Client: The target is the core-binding (CB) domain-containing protein from a Candidatus Bathyarchaeota archaeon: MGRAKYGYLLQDIDIKRWYENVARGSEVTADVYLRRLGAFCKHFKLKPKRLVALGEDELYNLLLDYVSALERAGRAGSYIESALKAVKSWLAHNGIEIRRRIKIRGARDTPSLTVDQNFRGMIP

The starting nanobody is: DVQLVESGGGLVQPGGSLRLSCAASESIISRHAMAWYRQGPGEQRELVAVITIGGGTDYADSVKGRFTISRDNAKNMVYLLMSNLRPEDTAVYYCNRGNNKPWGQGTQVTVSS

Modelled complex:
């Protein structure tokens, strides 16, 4: 339906398993996550499976660089937050957790994004 | 704390084969994506192969069709089967779980006639 641009990613069984697991909680969230992961990977010219082989420092720096790129492009903080959640979701599916803080410029008038937003957006 | 120990390297002639092994001290192989990296003389460490939790694989273009990554969750091992080796494959090979924790000592592969 709205998956045409990044639907090709579902041809990979690992991506499909991740997508379907997210979709058990919300199909809308799974579709958003697929688009965000696809855009992230396209931006850096990396395959999703290559991300899981990167070190924690490199992954953290890529996420920081992506936030900066999206801020320069005028993207809303909510878009940027969903992009971080999507990439972190894919990484977590592969046993990788990025716990270091990533701040998003559009959140200057709200509580800390790293703790509160992850907690509010991460329903088991 | 998990330790990853590489072994199986050696001196081999061009066209030869080697199987590298990566042993983990705890049952972590099944819970993480695993990868092999290599670092040649004077070069930066580069990704060679990755295997996801689900068993999907990907390879550097320079080794596609010649190298195979696999794992044995029961033995807590990851392997890299290297075939048709070339001098440019000479490097120290490292395994890691895709989280850039301390690197092991690696295992030397030298391809020379």
């Amino acid at each position: 339906m709205g998956r045409a641009k990044y639907g090709y990613l579902l041809q990979d069984i690992d991506i499909k398993r991740w997508y379907e697991n997210v979709a058990r909680g919300s199909e809308v969230t799974a579709d958003v996550y697929l688009r965000r992961l696809g855009a992230f990977c396209k931006h850096f010219k990396l395959k999703p499976k290559r991300l899981v082989a990167l070190g924690e420092d490199e992954l953290y720096n890529l996420l920081l660089d992506y936030v900066s790129a999206l801020e320069r492009a005028g993207r809303a903080g909510s878009y940027i937050e969903s992009a971080l959640k999507a990439v972190k979701s894919w990484l977590a599916h592969n046993g990788i957790e990025i716990r270091r803080r990533i701040k998003i410029r559009g959140a200057r008038d709200t509580p800390s994004l790293t703790v509160d937003q992850n907690f509010r957006g991460m329903i088991p | 704390d998990v330790q990853l120990v590489e072994s199986g390297g050696g001196l081999v002639q061009p066209g030869g084969s080697l199987r590298l092994s990566c042993a983990a001290s705890e049952s972590i192989i099944s819970r993480h994506a695993m990868a092999w990296y290599r670092q040649g003389p004077g070069e930066q460490r580069e990704l060679v192969a990755v295997i996801t939790i689900g068993g999907g694989t990907d390879y550097a273009d320079s080794v596609k069709g010649r190298f195979t990554i696999s794992r044995d969750n029961a033995k807590n091992m990851v392997y890299l089967l290297m075939s048709n080796l070339r001098p440019e494959d000479t490097a120290v090979y490292y395994c890691n779980r895709g989280n850039n924790k301390p690197w092991g000592q690696g295992t030397q592969v030298t391809v020379s006639s």

Consultant: All effects on binding are estimated from modeled structures, with nothing tested experimentally.

Client: Imagine changing the binder's Val50 to Asn and Gly98 to Ser. How does affinity compare?

Consultant: Predicted affinity is lower, so the starting design remains the parent. In CDR2, Asn50 keeps valine's contact with target Ala53 and adds a hydrogen bond to the target's Lys49 backbone. In CDR3, Ser98 bonds to the backbone of target Val52, which glycine only grazes. Burying these polar groups may cost more than their bonds repay.

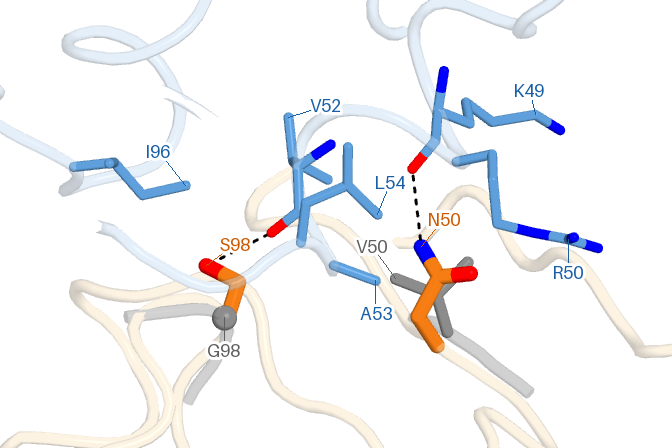
Val50 to Asn and Gly98 to Ser, old side chains gray and new orange, with target Lys49, Val52 and Ala53 in blue. Only one of the repeated predictions is pictured each time, with dashes for its possible hydrogen bonds; a bond that most other predictions lack is treated as absent in the text.

Client: Following Ala35 to Ile and Asn99 to Tyr, how does it bind?

Consultant: Far worse, by prediction. Ala35 in CDR1 brushes target Ala53, and Asn99 in CDR3 brushes target Leu54 through Glu56. The variant has no reliable pose, so crowding by the larger side chains is only a guess.

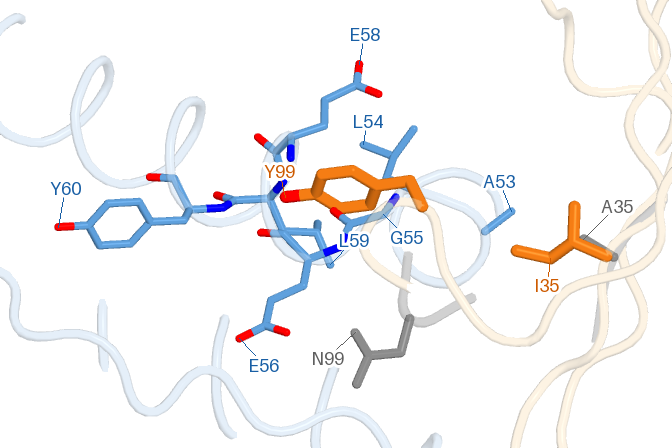
Ala35 to Ile and Asn99 to Tyr, overlaid on the parent's pose near target Ala53 through Glu56.

Client: I need a binder at least as good as the parent. Does Ile53 to Val with Asn100 to Arg qualify?

Consultant: Yes, it is predicted to match the parent, though it isn't carried forward. Val53 in CDR2 still rests against target Asn94 and adds a backbone hydrogen bond. Arg100 in CDR3 exchanges contact with target Gly55 for Leu54, Glu56 and Ile96, without evident net benefit.

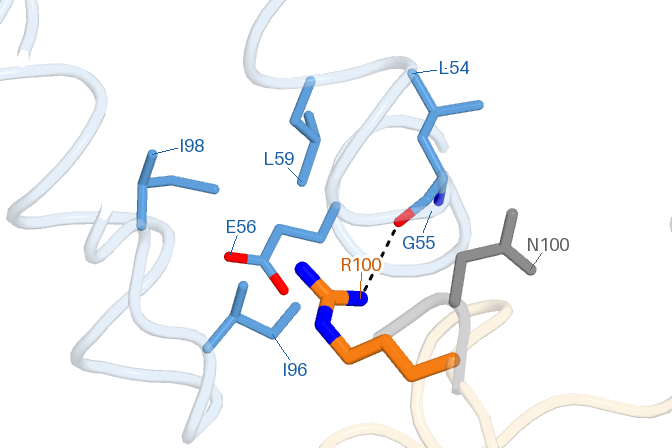
Asn100 to Arg, with target Leu54, Glu56 and Ile96.

Client: Suppose only Gly98 to Thr is changed. What happens to affinity?

Consultant: It is computed to fall. Glycine lies lightly against target Val52 through Gly55, and the variant cannot be placed confidently. There may be too little room for a branched side chain.

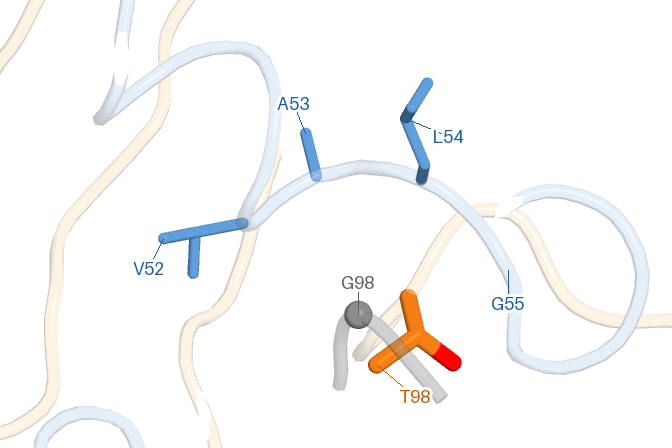
Gly98 to Thr, with target Val52 through Gly55.

Client: How does binding compare after Val50 to Lys and Gly54 to Leu?

Consultant: It is predicted to be much worse, with no dependable pose. In the parent, Val50 touches target Ala53, and the backbone of Gly54 in CDR2 bonds to target Arg17. A buried charge or a distorted loop could be responsible.

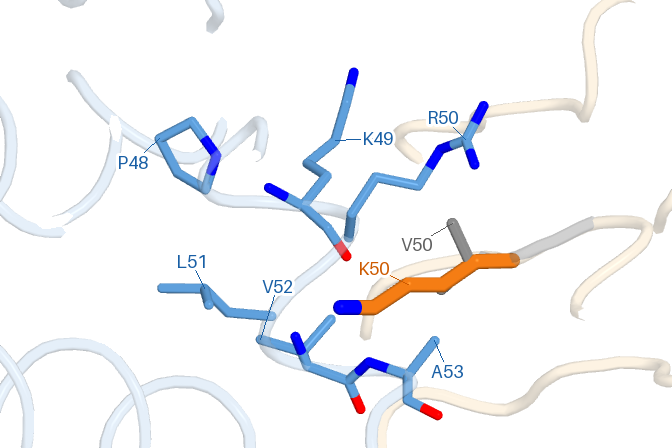
Val50 to Lys, overlaid on the parent's pose near target Lys49 and Ala53.

Client: Does Ser30 to Lys with Gly56 to Thr measure up to the parent?

Consultant: Yes, it far surpasses it in predicted binding and becomes the new parent. In CDR2, Gly56's backbone bond to target Asp14 gives way to Thr56 packing and hydrogen bonding against target Asp12, a natural partner for a hydroxyl. The binder's Ile53 and Gly54 backbones also gain bonds to target Asn94 and Asp14, respectively. Position 30 in CDR1 makes no lasting contact either way, so threonine seems the likelier cause, but neither change is tested alone.

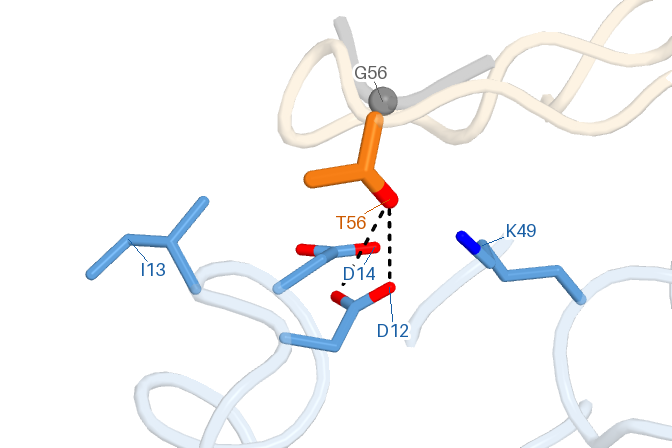
Gly56 to Thr, with target Asp12 and Asp14.

Client: Picture this parent with Ile53 to Ala and Gly54 to Leu. Where does affinity land?

Consultant: Far lower, in the prediction, and the pose is uncertain. Alanine may lose isoleucine's packing against target Asn94, while leucine may disturb the backbone that bonds to target Asp14 and Arg17.

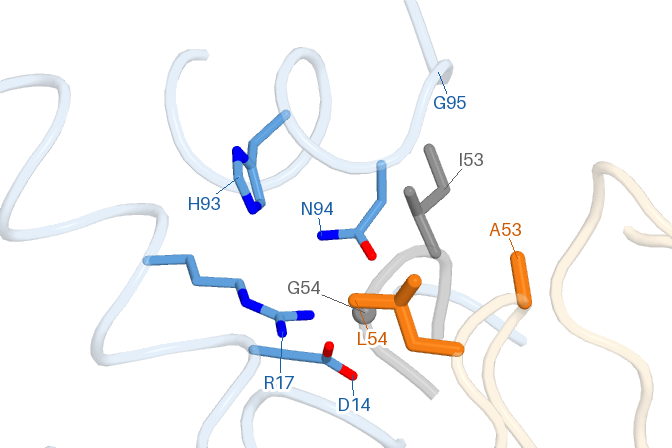
Ile53 to Ala and Gly54 to Leu, with target Asp14, Arg17 and Asn94.

Client: How does it fare after Arg31 to Leu and Thr52 to Glu?

Consultant: Modeled binding is far worse, without a settled pose. Arg31 in CDR1 only skims target Asn94 and Gly95, but Thr52 in CDR2 hydrogen bonds to target Asp14. Glutamate there would plausibly repel that aspartate.

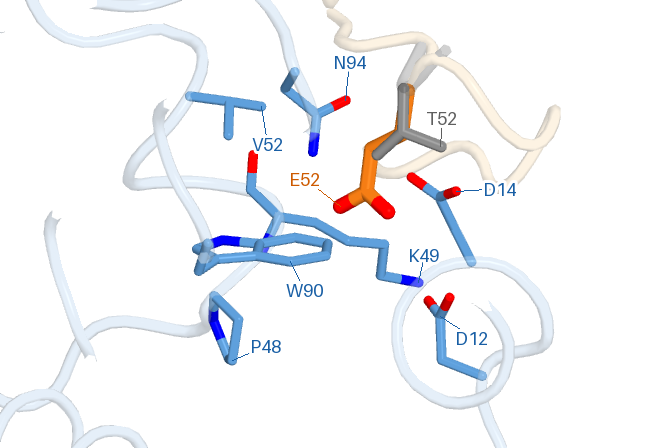
Thr52 to Glu, overlaid on the parent's pose near target Asp14 and Lys49.

Client: Is Asn99 to Arg at least as good as the parent?

Consultant: Yes, predicted binding is about equal, and the parent stays. Arginine keeps the backbone bond to target Ala53, touches target Leu54 and forms a salt bridge with target Glu58. The added contacts bring no apparent gain.

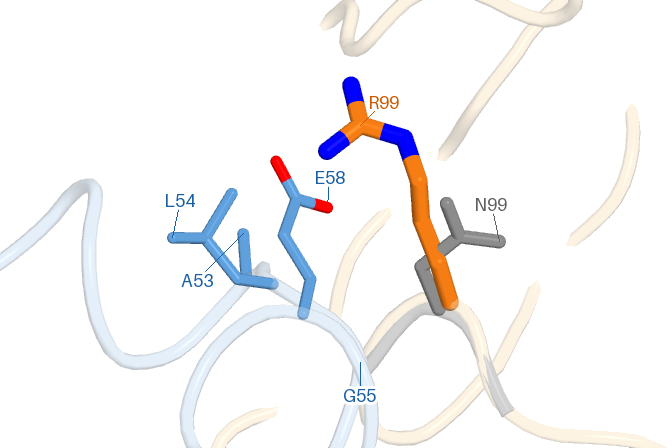
Asn99 to Arg, with target Ala53, Leu54 and Glu58.

Client: Imagine Asp58 to Tyr together with Gly98 to Glu. How does affinity compare?

Consultant: It is expected to be far lower, and no clear pose emerges. Replacing Asp58 in CDR2 removes salt bridges to target Lys47 and Arg50, while Glu98 brings bulk and charge near target Val52 through Leu54. This round cannot separate the two.

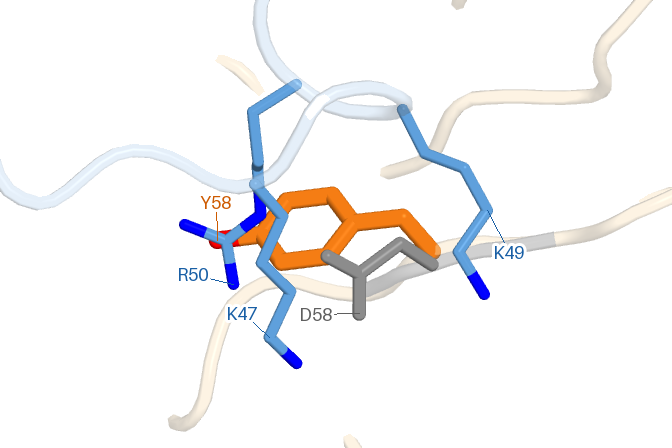
Asp58 to Tyr, overlaid on the parent's pose near target Lys47, Lys49 and Arg50.

Client: Following Arg31 to Tyr and Tyr59 to Glu, how is binding?

Consultant: It is computed to be far worse. Arg31 is peripheral, and Tyr59 in CDR2 bonds to target Arg50 through its own backbone. With no trustworthy pose for the variant, these contacts don't explain the loss.

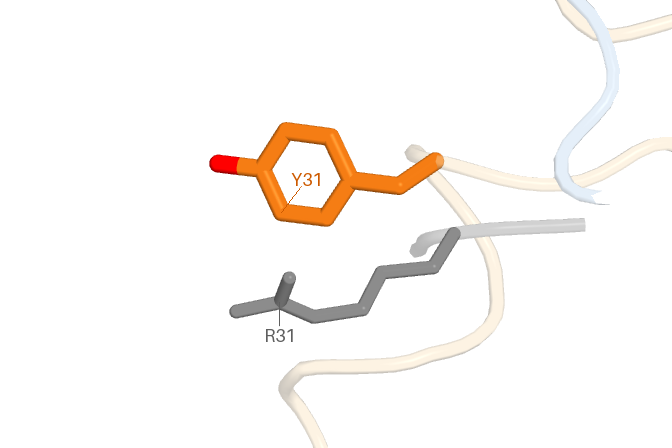
Arg31 to Tyr, with no target residue close enough to draw.

Client: Does Arg31 to Tyr with Val50 to Glu clear the parent's bar?

Consultant: No, it is predicted to fall far short, and its placement is unresolved. Glutamate would put a charge where valine meets target Ala53, probably a poor match, though Tyr31 may contribute too.

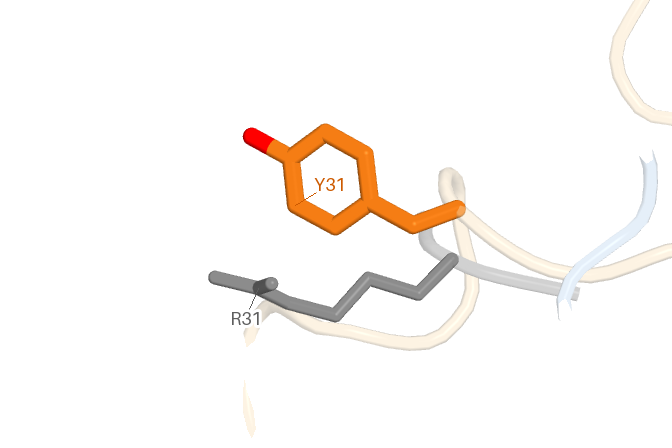
Arg31 to Tyr, overlaid on the parent's pose, with no target residue close enough to draw.

Client: What would Asp58 to Asn plus Gly98 to Asp do to affinity?

Consultant: Predicted affinity drops sharply, with no convincing pose. Asn58 cannot keep the salt bridges to target Lys47 and Arg50, and Asp98 may crowd the nonpolar patch around target Ala53. Either could matter.

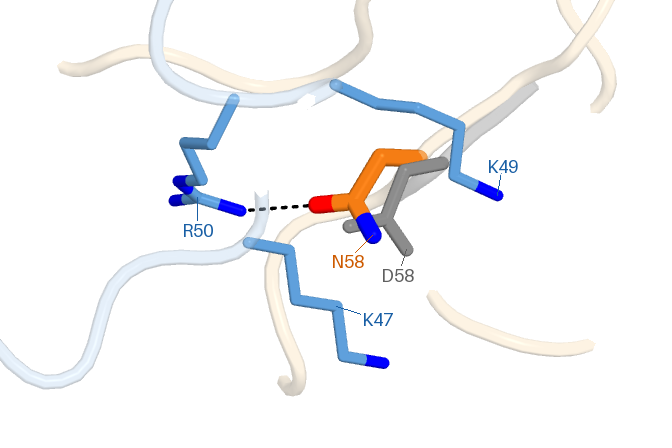
Asp58 to Asn, with target Lys47, Lys49 and Arg50.

Client: How does it bind after Gly54 to Lys alone?

Consultant: Far worse, the prediction says, and it cannot be reliably positioned. Glycine adopts backbone angles that other residues resist, which may be what allows its bonds to target Asp14 and Arg17. That also fits both leucine variants.

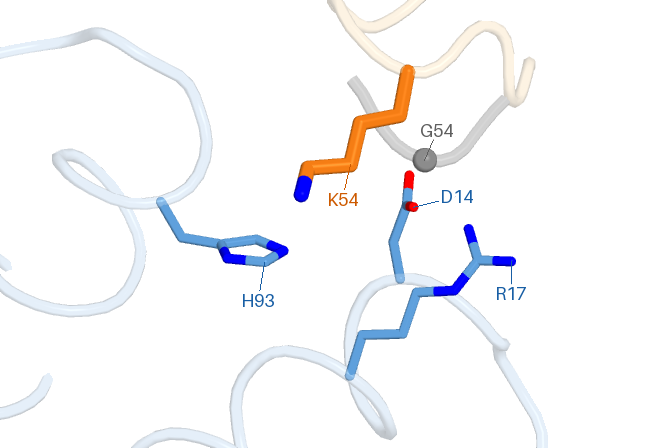
Gly54 to Lys, with target Asp14, Arg17 and His93.

Client: Does Ile53 to Val with Asp58 to Tyr hold up against the parent?

Consultant: Yes, it is predicted to surpass it, and both changes carry forward. Val53 preserves the contacts with target Asn94. Tyr58 trades salt bridges for packing against target Lys47 and Arg50, whose long side chains suit an aromatic ring. Binder Tyr59 loses its backbone bond, but binder Lys64 no longer sits near the like charge of target Lys47. Neither change is isolated, though Glu98 now looks the likelier culprit in the earlier Tyr58 pairing.

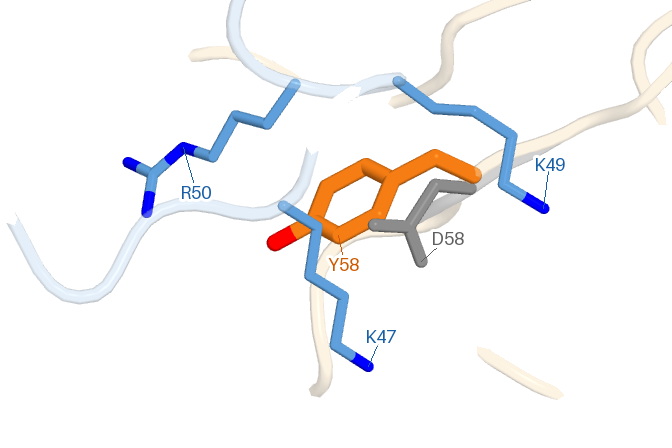
Asp58 to Tyr, with target Lys47, Lys49 and Arg50.

Client: Suppose this parent takes Gly54 to Phe and Gly98 to Glu. How does affinity compare?

Consultant: Modeled affinity is far lower, with no credible pose. Phenylalanine may disrupt the backbone bonds to target Asp14 and Arg17, and glutamate may not fit beside target Ala53.

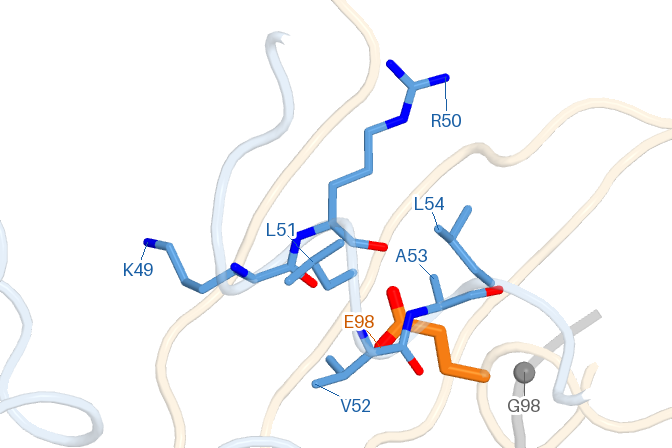
Gly98 to Glu, overlaid on the parent's pose near target Val52, Ala53 and Leu54.

Client: Following Val53 to Arg, how does it bind?

Consultant: Better, by prediction, and the change is kept. Arginine retains the packing and backbone bond with target Asn94, and reaches the backbone of target His93 with a new hydrogen bond. Binder Thr56 also gains contact with target Asp14. Arginine's length and hydrogen bond donors probably explain the benefit.

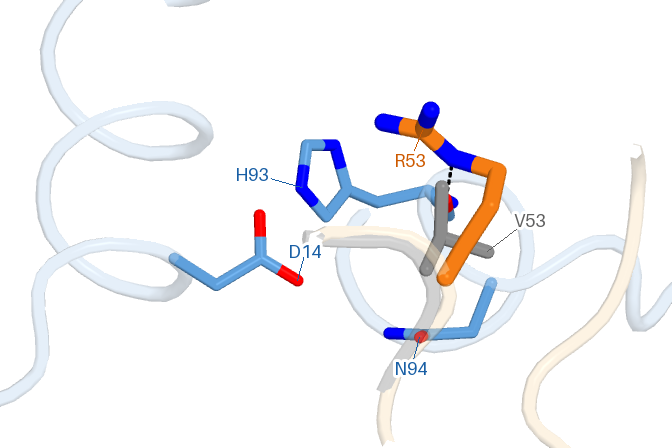
Val53 to Arg, with target Asp14, His93 and Asn94.

Client: Which design is best overall?

Consultant: The one combining Ser30 to Lys, Ile53 to Arg, Gly56 to Thr and Asp58 to Tyr, predicted to bind far better than the start: DVQLVESGGGLVQPGGSLRLSCAASESIIKRHAMAWYRQGPGEQRELVAVITRGGTTYYADSVKGRFTISRDNAKNMVYLLMSNLRPEDTAVYYCNRGNNKPWGQGTQVTVSS

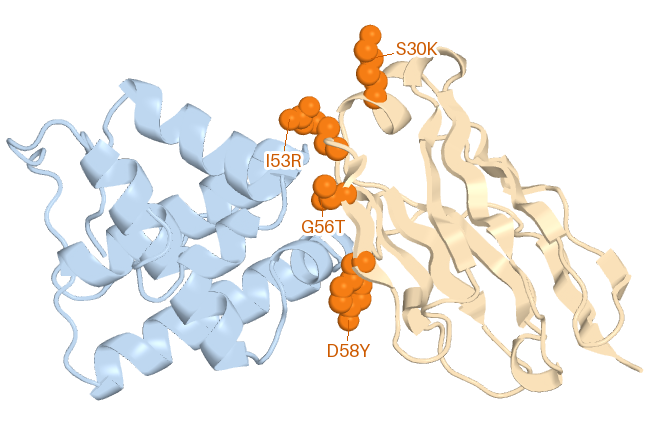
The final complex, target pale blue and binder pale orange, with side chains that differ from the start as orange spheres.

Client: What does this target want from a binder?

Consultant: The predictions favor an interface carried by CDR2. Small hydroxyl side chains, Thr52 and Thr56, meet target Asp14 and Asp12. A long donor, Arg53, reaches target His93 and Asn94, and aromatic Tyr58 lies against target Lys47 and Arg50. The binder's nonpolar Ala33, Leu47 and Val50 cover target Val52 and Ala53, while its Tyr37 and Asn99 bond to that alanine's backbone.

They also favor keeping glycine at binder positions 54 and 98, where single replacements hurt. Polar or charged residues at 50 and glutamate at 52 look best avoided, though that evidence comes from paired changes. Extra CDR3 contacts from arginine at 99 or 100 show no predicted advantage.